# Shaping a minibinder against a TetR/AcrR family regulator

The target was a TetR/AcrR family transcriptional regulator C-terminal domain-containing protein from an unclassified Streptomyces.

Target sequence: MNTVLWHIRTKDRLLGLMADSVLGEVDLEDLPGDWREQAAELLRRLRQAMLGHRDGALLVAGTFPVEPNTPAFSERLVTLLFEGCPTRKSAAWTSWSLFCFTLGLVQEEQATPAEFHDRLRETLDEQHFPGRQSVLEDYVSIDYGERFDFGIEQILHSAPATKPRPQTAK

Starting binder, 84 residues: MNFEDLDDEELEEAFIEIVEQIIEESSSSGESFLASSNSNLFDFSGFSEEKKEEIKDLFRVVIRKSEDVIIRTAARFLLDKLLQ

Structure prediction before any mutation:
Amino acid sequence: MNTVLWHIRTKDRLLGLMADSVLGEVDLEDLPGDWREQAAELLRRLRQAMLGHRDGALLVAGTFPVEPNTPAFSERLVTLLFEGCPTRKSAAWTSWSLFCFTLGLVQEEQATPAEFHDRLRETLDEQHFPGRQSVLEDYVSIDYGERFDFGIEQILHSAPATKPRPQTAK
Amino acid sequence: MNFEDLDDEELEEAFIEIVEQIIEESSSSGESFLASSNSNLFDFSGFSEEKKEEIKDLFRVVIRKSEDVIIRTAARFLLDKLLQ
């Protein structure tokens, strides 16, 4: 085994172990309320675990760990979703939506430079981008906790039930 | 050992060598991973106090001087675990 390949494997292994360690900080017990509230709390704990480490979301996003804490978290989440999602497929894909949203929002929170929102405001042009202009203050909100709660609630309430089938479709 | 005098490649090499020792020392505890979601995956108890001090010194230099954000992040993560 050549030394360069061995060092590359060690970096990948370390990243996987670090990401799994972050997942291991998530307490999987004592989740309150019904299945929606429990799933939301589980993802809130994941958000807090990543926020507890500088670049914690970068660590989790950059790897695909196979260590035990990641499967344990995934098992707990998908099992909660079995109680509310109408199909196994819906539960699996809802769990990915929740995870990817949580990861992406924490990455934004940890990576966004202080001047980003001012630069974003400078690019607004009501004549060319009236939609963006009309929602400016909500669009640039740095209340990541409120945005997290909003997004999680949206995902948990929209997945199973709301779209009527087309009248002519099977 | 004065890690401050290492160039970026030498510093990364020293870091990777130590990480491999940490992983080797920690892998003997694999069963705890299956038992608890809150288990600490990194176990430093197999290192002497002198070695732990050397590791801390290296990681502090890596955090300050490495040009690689991933390496700096890893060093900070491991240093925090070691100081617990």

The site centred on a target helix bearing His7, Thr10, Lys11, Leu14, Leu15, Leu17, Met18 and Ser21. Beside it lay the target's His53, Arg54 and Asp55 in a loop, and Leu58, Leu59 and Gly62 in another helix. The binder met this surface with helix 1, helix 3 and a long loop. All structures and changes in binding described here were computed, not measured.

## Helix 3 and the binder's periphery

The first variant carried I70L in helix 3, where isoleucine had packed against target Leu15 and Leu58. Predicted affinity was higher, and this became the working design. Leu70 kept target Leu15 and reached Gly62 in place of Leu58. The pose shifted, bringing binder Ile16 onto target Leu14 and binder Val19 and Leu78 onto target Met18, while some helix 1 contacts lapsed. Moving the side chain's branch probably let the helices seat better.

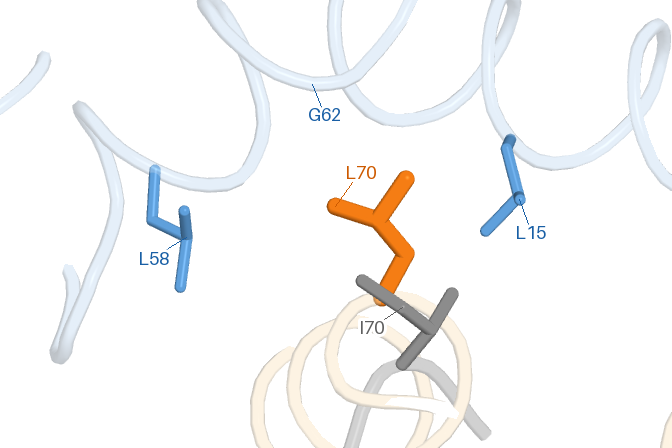
I70L near target Leu15, Leu58 and Gly62, with the old side chain gray, the new one orange and target residues blue. Here and below, any dashes link polar atoms that lie close in one sampled model; the description keeps to bonds found in a majority of the models.

L34F, R76K and L78E came together. Binder Leu34 had no steady target contact, Arg76 lay against the like-charged target Arg54, and Leu78 packed on target Met18. The variant scored below the working design. Phe34 remained free, Lys76 added a salt bridge to target Asp55, and Glu78 still touched Met18. A carboxylate against that hydrophobic side chain was a plausible cost, though it was not tested alone.

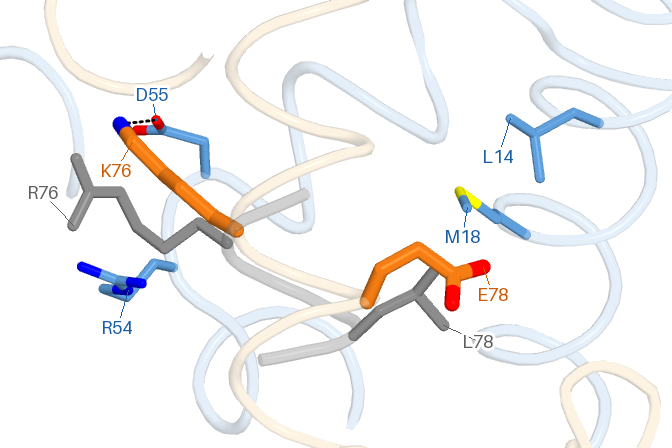
R76K and L78E with target Leu14, Met18, Arg54 and Asp55.

R64K altered a helix 2 arginine that made no steady contact with the target. Predicted affinity was essentially unchanged. Lysine made none either, as suited a conservative swap outside the interface.

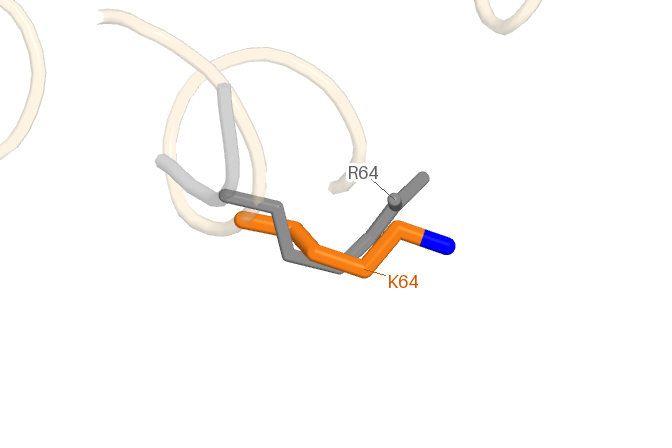
R64K, with no target residue near enough to be drawn.

## The long loop and helix 1

N38H replaced a loop asparagine that hydrogen-bonded to target Asn69. The variant scored level with the working design. Histidine packed on target Leu17 instead, so either the contacts were of similar worth or neither mattered much.

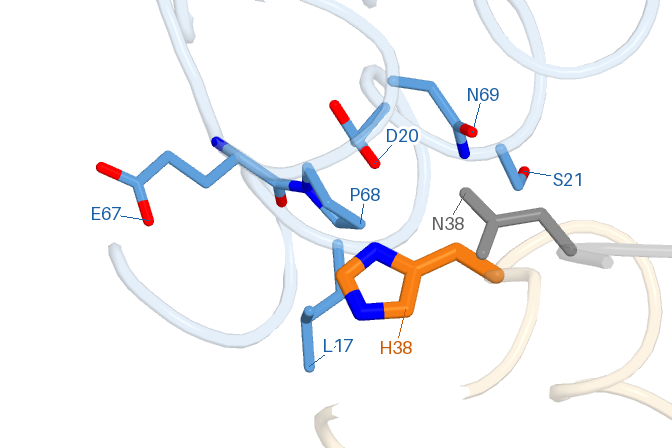
N38H, with the old binder laid onto the new pose, near target Leu17, Asp20, Ser21 and Asn69.

Another variant combined I16V, F33H and D57S. Binder Ile16 had packed on target His7, Thr10, Lys11 and Leu14, binder Phe33 had touched target Leu17, and binder Asp57 had no steady partner. The set was expected neither to help nor to hurt. Val16 retained all four neighbours, while His33 and Ser57 held none. A smaller hydrophobic residue apparently sufficed at position 16, and the Phe33 contact seemed dispensable.

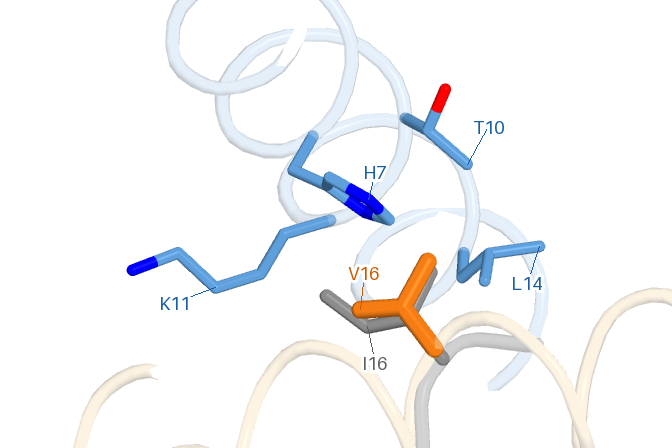
I16V among target His7, Thr10, Lys11 and Leu14.

E12A, F33Y and F42Y were then applied. Binder Glu12 had hydrogen-bonded to target His7 and formed a salt bridge with Lys11. Both phenylalanines had packed on target Leu17, and Phe42 also on Met18. Predicted affinity was lower. Ala12 lost its contacts, Tyr33 kept Leu17, and Tyr42 traded Leu17 for a hydrogen bond to target Ser21. Binder Ile16 also left target Leu14, and binder Val19 left target Met18. The new polar contact may not have repaid the lost packing.

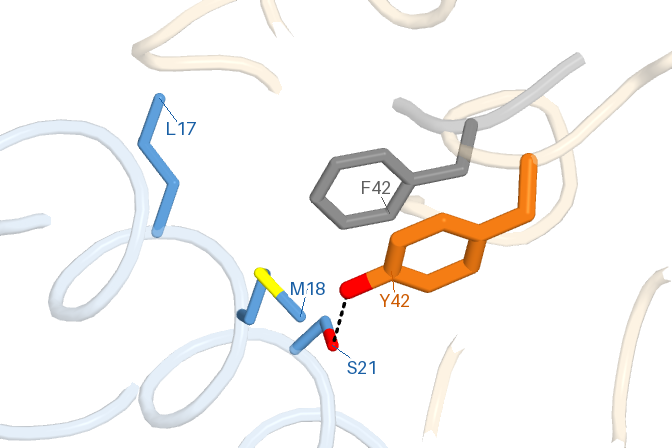
F42Y beside target Leu17, Met18 and Ser21.

N38K again changed the binder asparagine bonded to target Asn69. It made no appreciable difference to predicted affinity. Lysine found no steady partner, although binder Glu20 gained contact with target Trp6. As with histidine, the hydrogen bond appeared expendable.

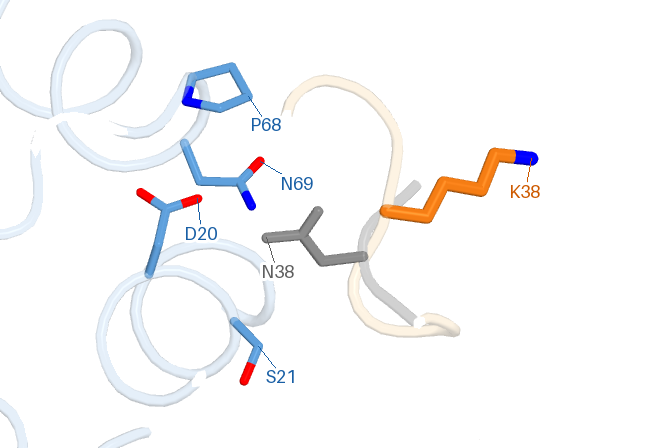
N38K near target Asp20, Ser21, Pro68 and Asn69.

## Around target Lys11, Leu14 and Met18

D7N, L34P and A74G formed the next variant. Binder Asp7 and Leu34 were loop residues without steady target contacts, whereas Ala74 in helix 3 packed on target Met18. This combination scored above the working design and replaced it. Asn7 and Pro34 stayed clear of the target, Gly74 only grazed target Leu15 and Met18, and binder Phe15 now packed on Met18. Removing the methyl group may have made room for closer packing, but proline could also have stiffened the loop, and the effects were not separated.

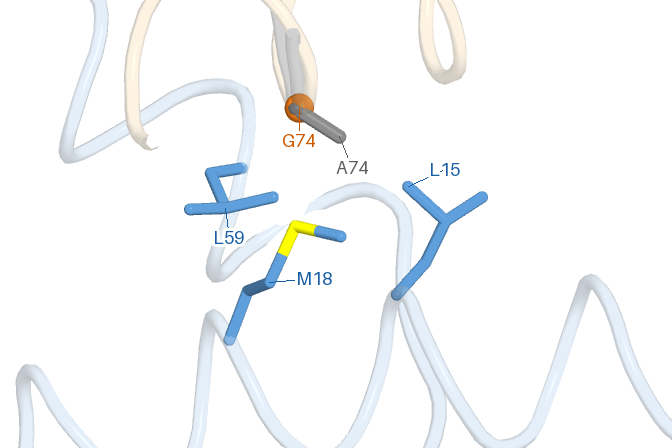
A74G facing target Leu15, Met18 and Leu59.

E12D shortened the binder glutamate that paired with target Lys11. Predicted affinity held steady. Aspartate made no lasting contact, suggesting that this salt bridge contributed little and that its loss was not the main cost in the earlier variant containing E12A.

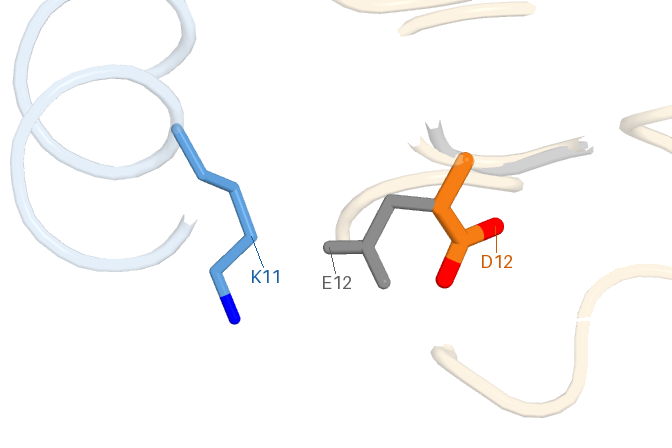
E12D and target Lys11.

I16Q was tried with N38P and D68E. Binder Ile16 had packed on target Thr10, Lys11 and Leu14, Asn38 by now had no steady partner, and Asp68 formed a salt bridge with target Lys11. The variant scored far below the working design. The pose shifted, and Gln16 touched only Lys11. Pro38 brushed target Gly24 and Asn69, and Glu68 preserved the bridge. A polar amide probably covered Leu14 less well than isoleucine or valine, though the other mutations may have contributed.

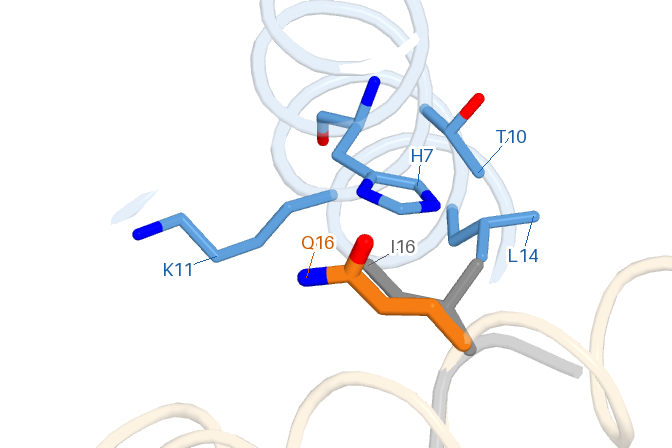
I16Q with target His7, Thr10, Lys11 and Leu14.

E20P, L78A and D80G touched both binding helices. Binder Glu20 had packed on target Thr10 and Leu14 and paired with Arg13. Binder Leu78 had rested on target Met18, and binder Asp80 had paired with target Arg54. Together they were expected to hurt severely. Pro20 and Gly80 made no steady contacts, and Ala78 scarcely reached Met18. A few contacts formed elsewhere, but binder Val19 lost target Met18 and binder Phe42 lost target Leu17. Proline and glycine may also have destabilised their helices.

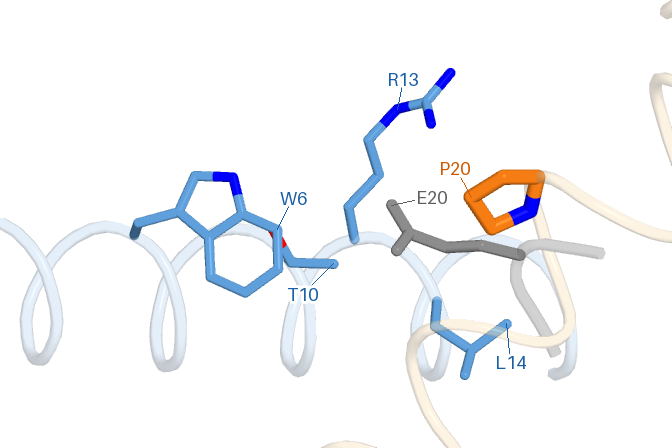
E20P near target Trp6, Thr10, Arg13 and Leu14.

I16S, V19M and F77R changed three hydrophobic binder residues. Ile16 had touched target Thr10, Lys11 and Leu14, Val19 had touched target Leu14 and Met18, and Phe77 had sat among target Met18, Val22, His53 and Leu59. Predicted affinity was far lower. The complex could not be modelled with confidence, so no new contacts could be assigned. A small polar serine and a charged arginine were presumably poor matches for these largely nonpolar surfaces.

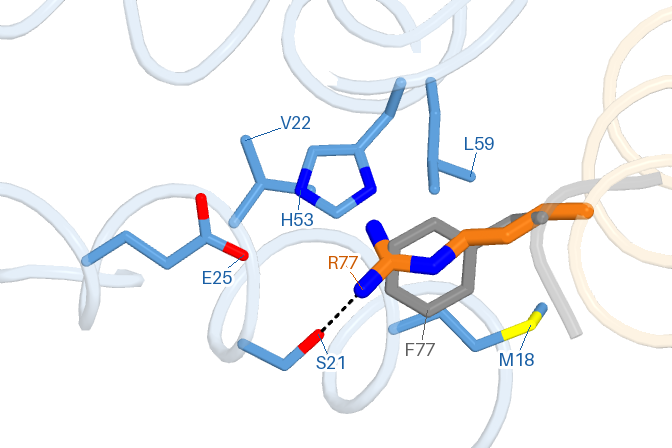
F77R with target Met18, Ser21, Val22, Glu25, His53 and Leu59.

## The charged rim and neighbouring leucines

N38K returned alongside I71V and T73V. Binder Asn38 had no steady contact, Ile71 packed on target Lys11, and Thr73 packed on target Leu59. Predicted affinity was higher, and all three were carried forward. Lys38 barely reached target Gly24, Val71 kept Lys11, and Val73 spread across target Asp55, Leu58 and Leu59. Valine resembles threonine with a methyl in place of the hydroxyl, which should suit two leucines. Since N38K alone had been neutral earlier, the valines were the likelier source, with Val73 showing the clearer change.

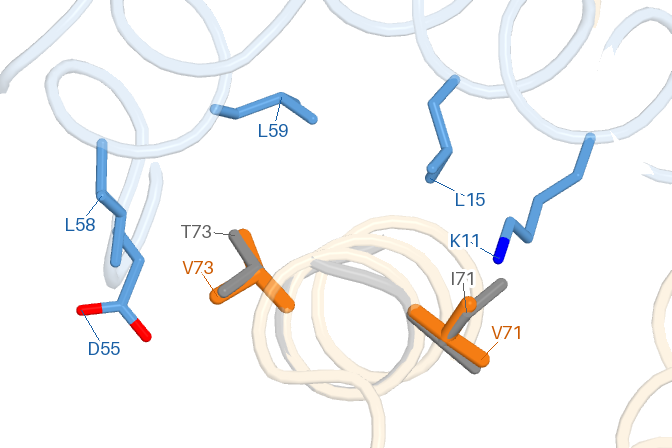
T73V and I71V with target Lys11, Leu15, Asp55, Leu58 and Leu59.

R76W replaced the binder arginine lying against target Arg54. The variant scored about the same as the working design. Tryptophan packed on Arg54 without charge repulsion, and binder Leu70 gained target Leu58, but binder Asp80 lost its bridge to Arg54. These effects may have cancelled.

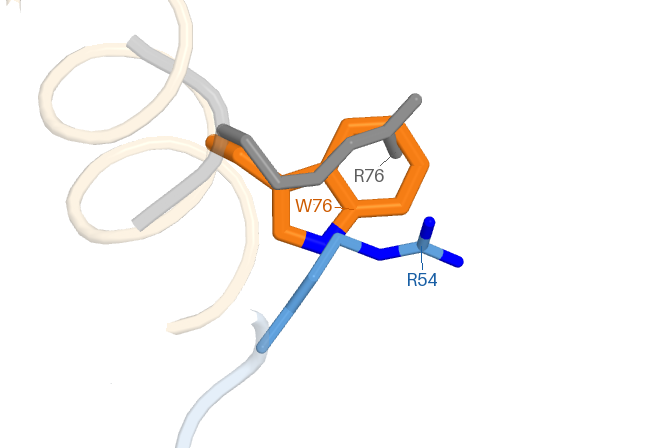
R76W against target Arg54.

E12V, I16K and D80Y were introduced together. Binder Glu12 and Asp80 had formed salt bridges with target Lys11 and Arg54 respectively, and binder Ile16 had packed on target Lys11 and Leu14. The result scored far below the working design. Val12 still touched Lys11, while Tyr80 had no steady partner. Lys16 packed on target Thr10, Lys11 and Leu14 and hydrogen-bonded to the backbone of target Arg9. Adding a positive charge beside Lys11 while removing two acids probably outweighed that bond.

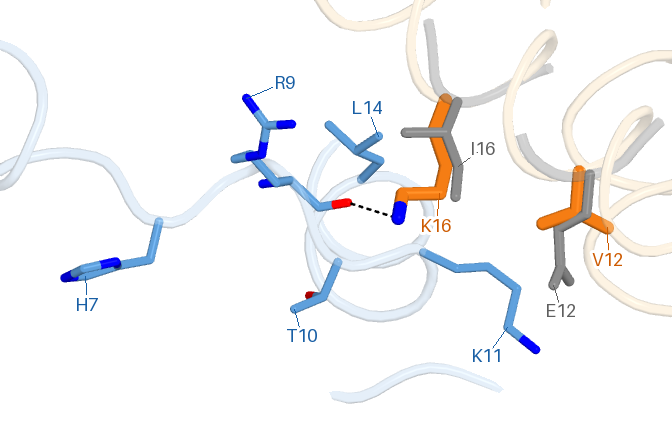
I16K and E12V with target His7, Arg9, Thr10, Lys11 and Leu14.

## What the target wants from a binder

The best design carried D7N, L34P, N38K, I70L, I71V, T73V and A74G. It scored far above the start, and its interface was modelled with confidence.

Final sequence: MNFEDLNDEELEEAFIEIVEQIIEESSSSGESFPASSKSNLFDFSGFSEEKKEEIKDLFRVVIRKSEDVLVRVGARFLLDKLLQ

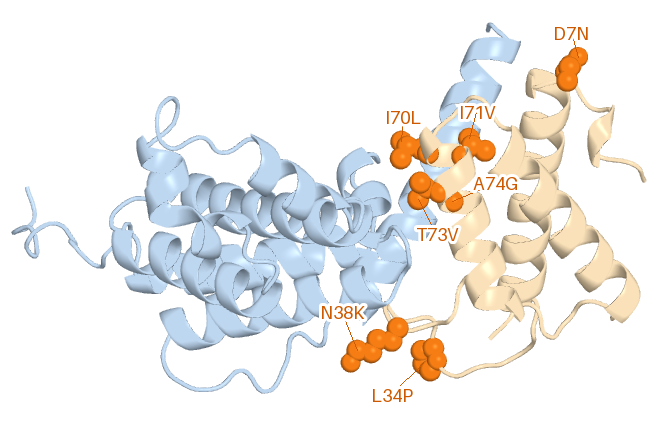
The final complex, with the target pale blue, the binder pale orange and side chains that differ from the start as orange spheres.

The predictions favored hydrophobic cover over target Leu14, Leu17 and Met18, supplied by binder Phe15, Ile16, Val19, Leu41, Phe42, Phe77 and Leu78. Near target Leu58, Leu59 and Gly62, they favored leucine at binder position 70, the only gain traced to a single mutation. Valines at 71 and 73 and glycine at 74 belonged to favorable combinations.

Binder Glu12, Asp68 and Asp80 complemented target Lys11 and Arg54, although the bridges from 12 and 80 could each lapse without a net predicted cost. Binder positions 38, 64 and 76 tolerated the single substitutions tried.

The predictions argued against polar or charged residues at binder positions 16, 77 and 78, tyrosine at 42, and helix-breaking residues at 20 and 80, though each was tested only in combination. New hydrogen bonds or salt bridges did not rescue variants that made the hydrophobic centre more polar.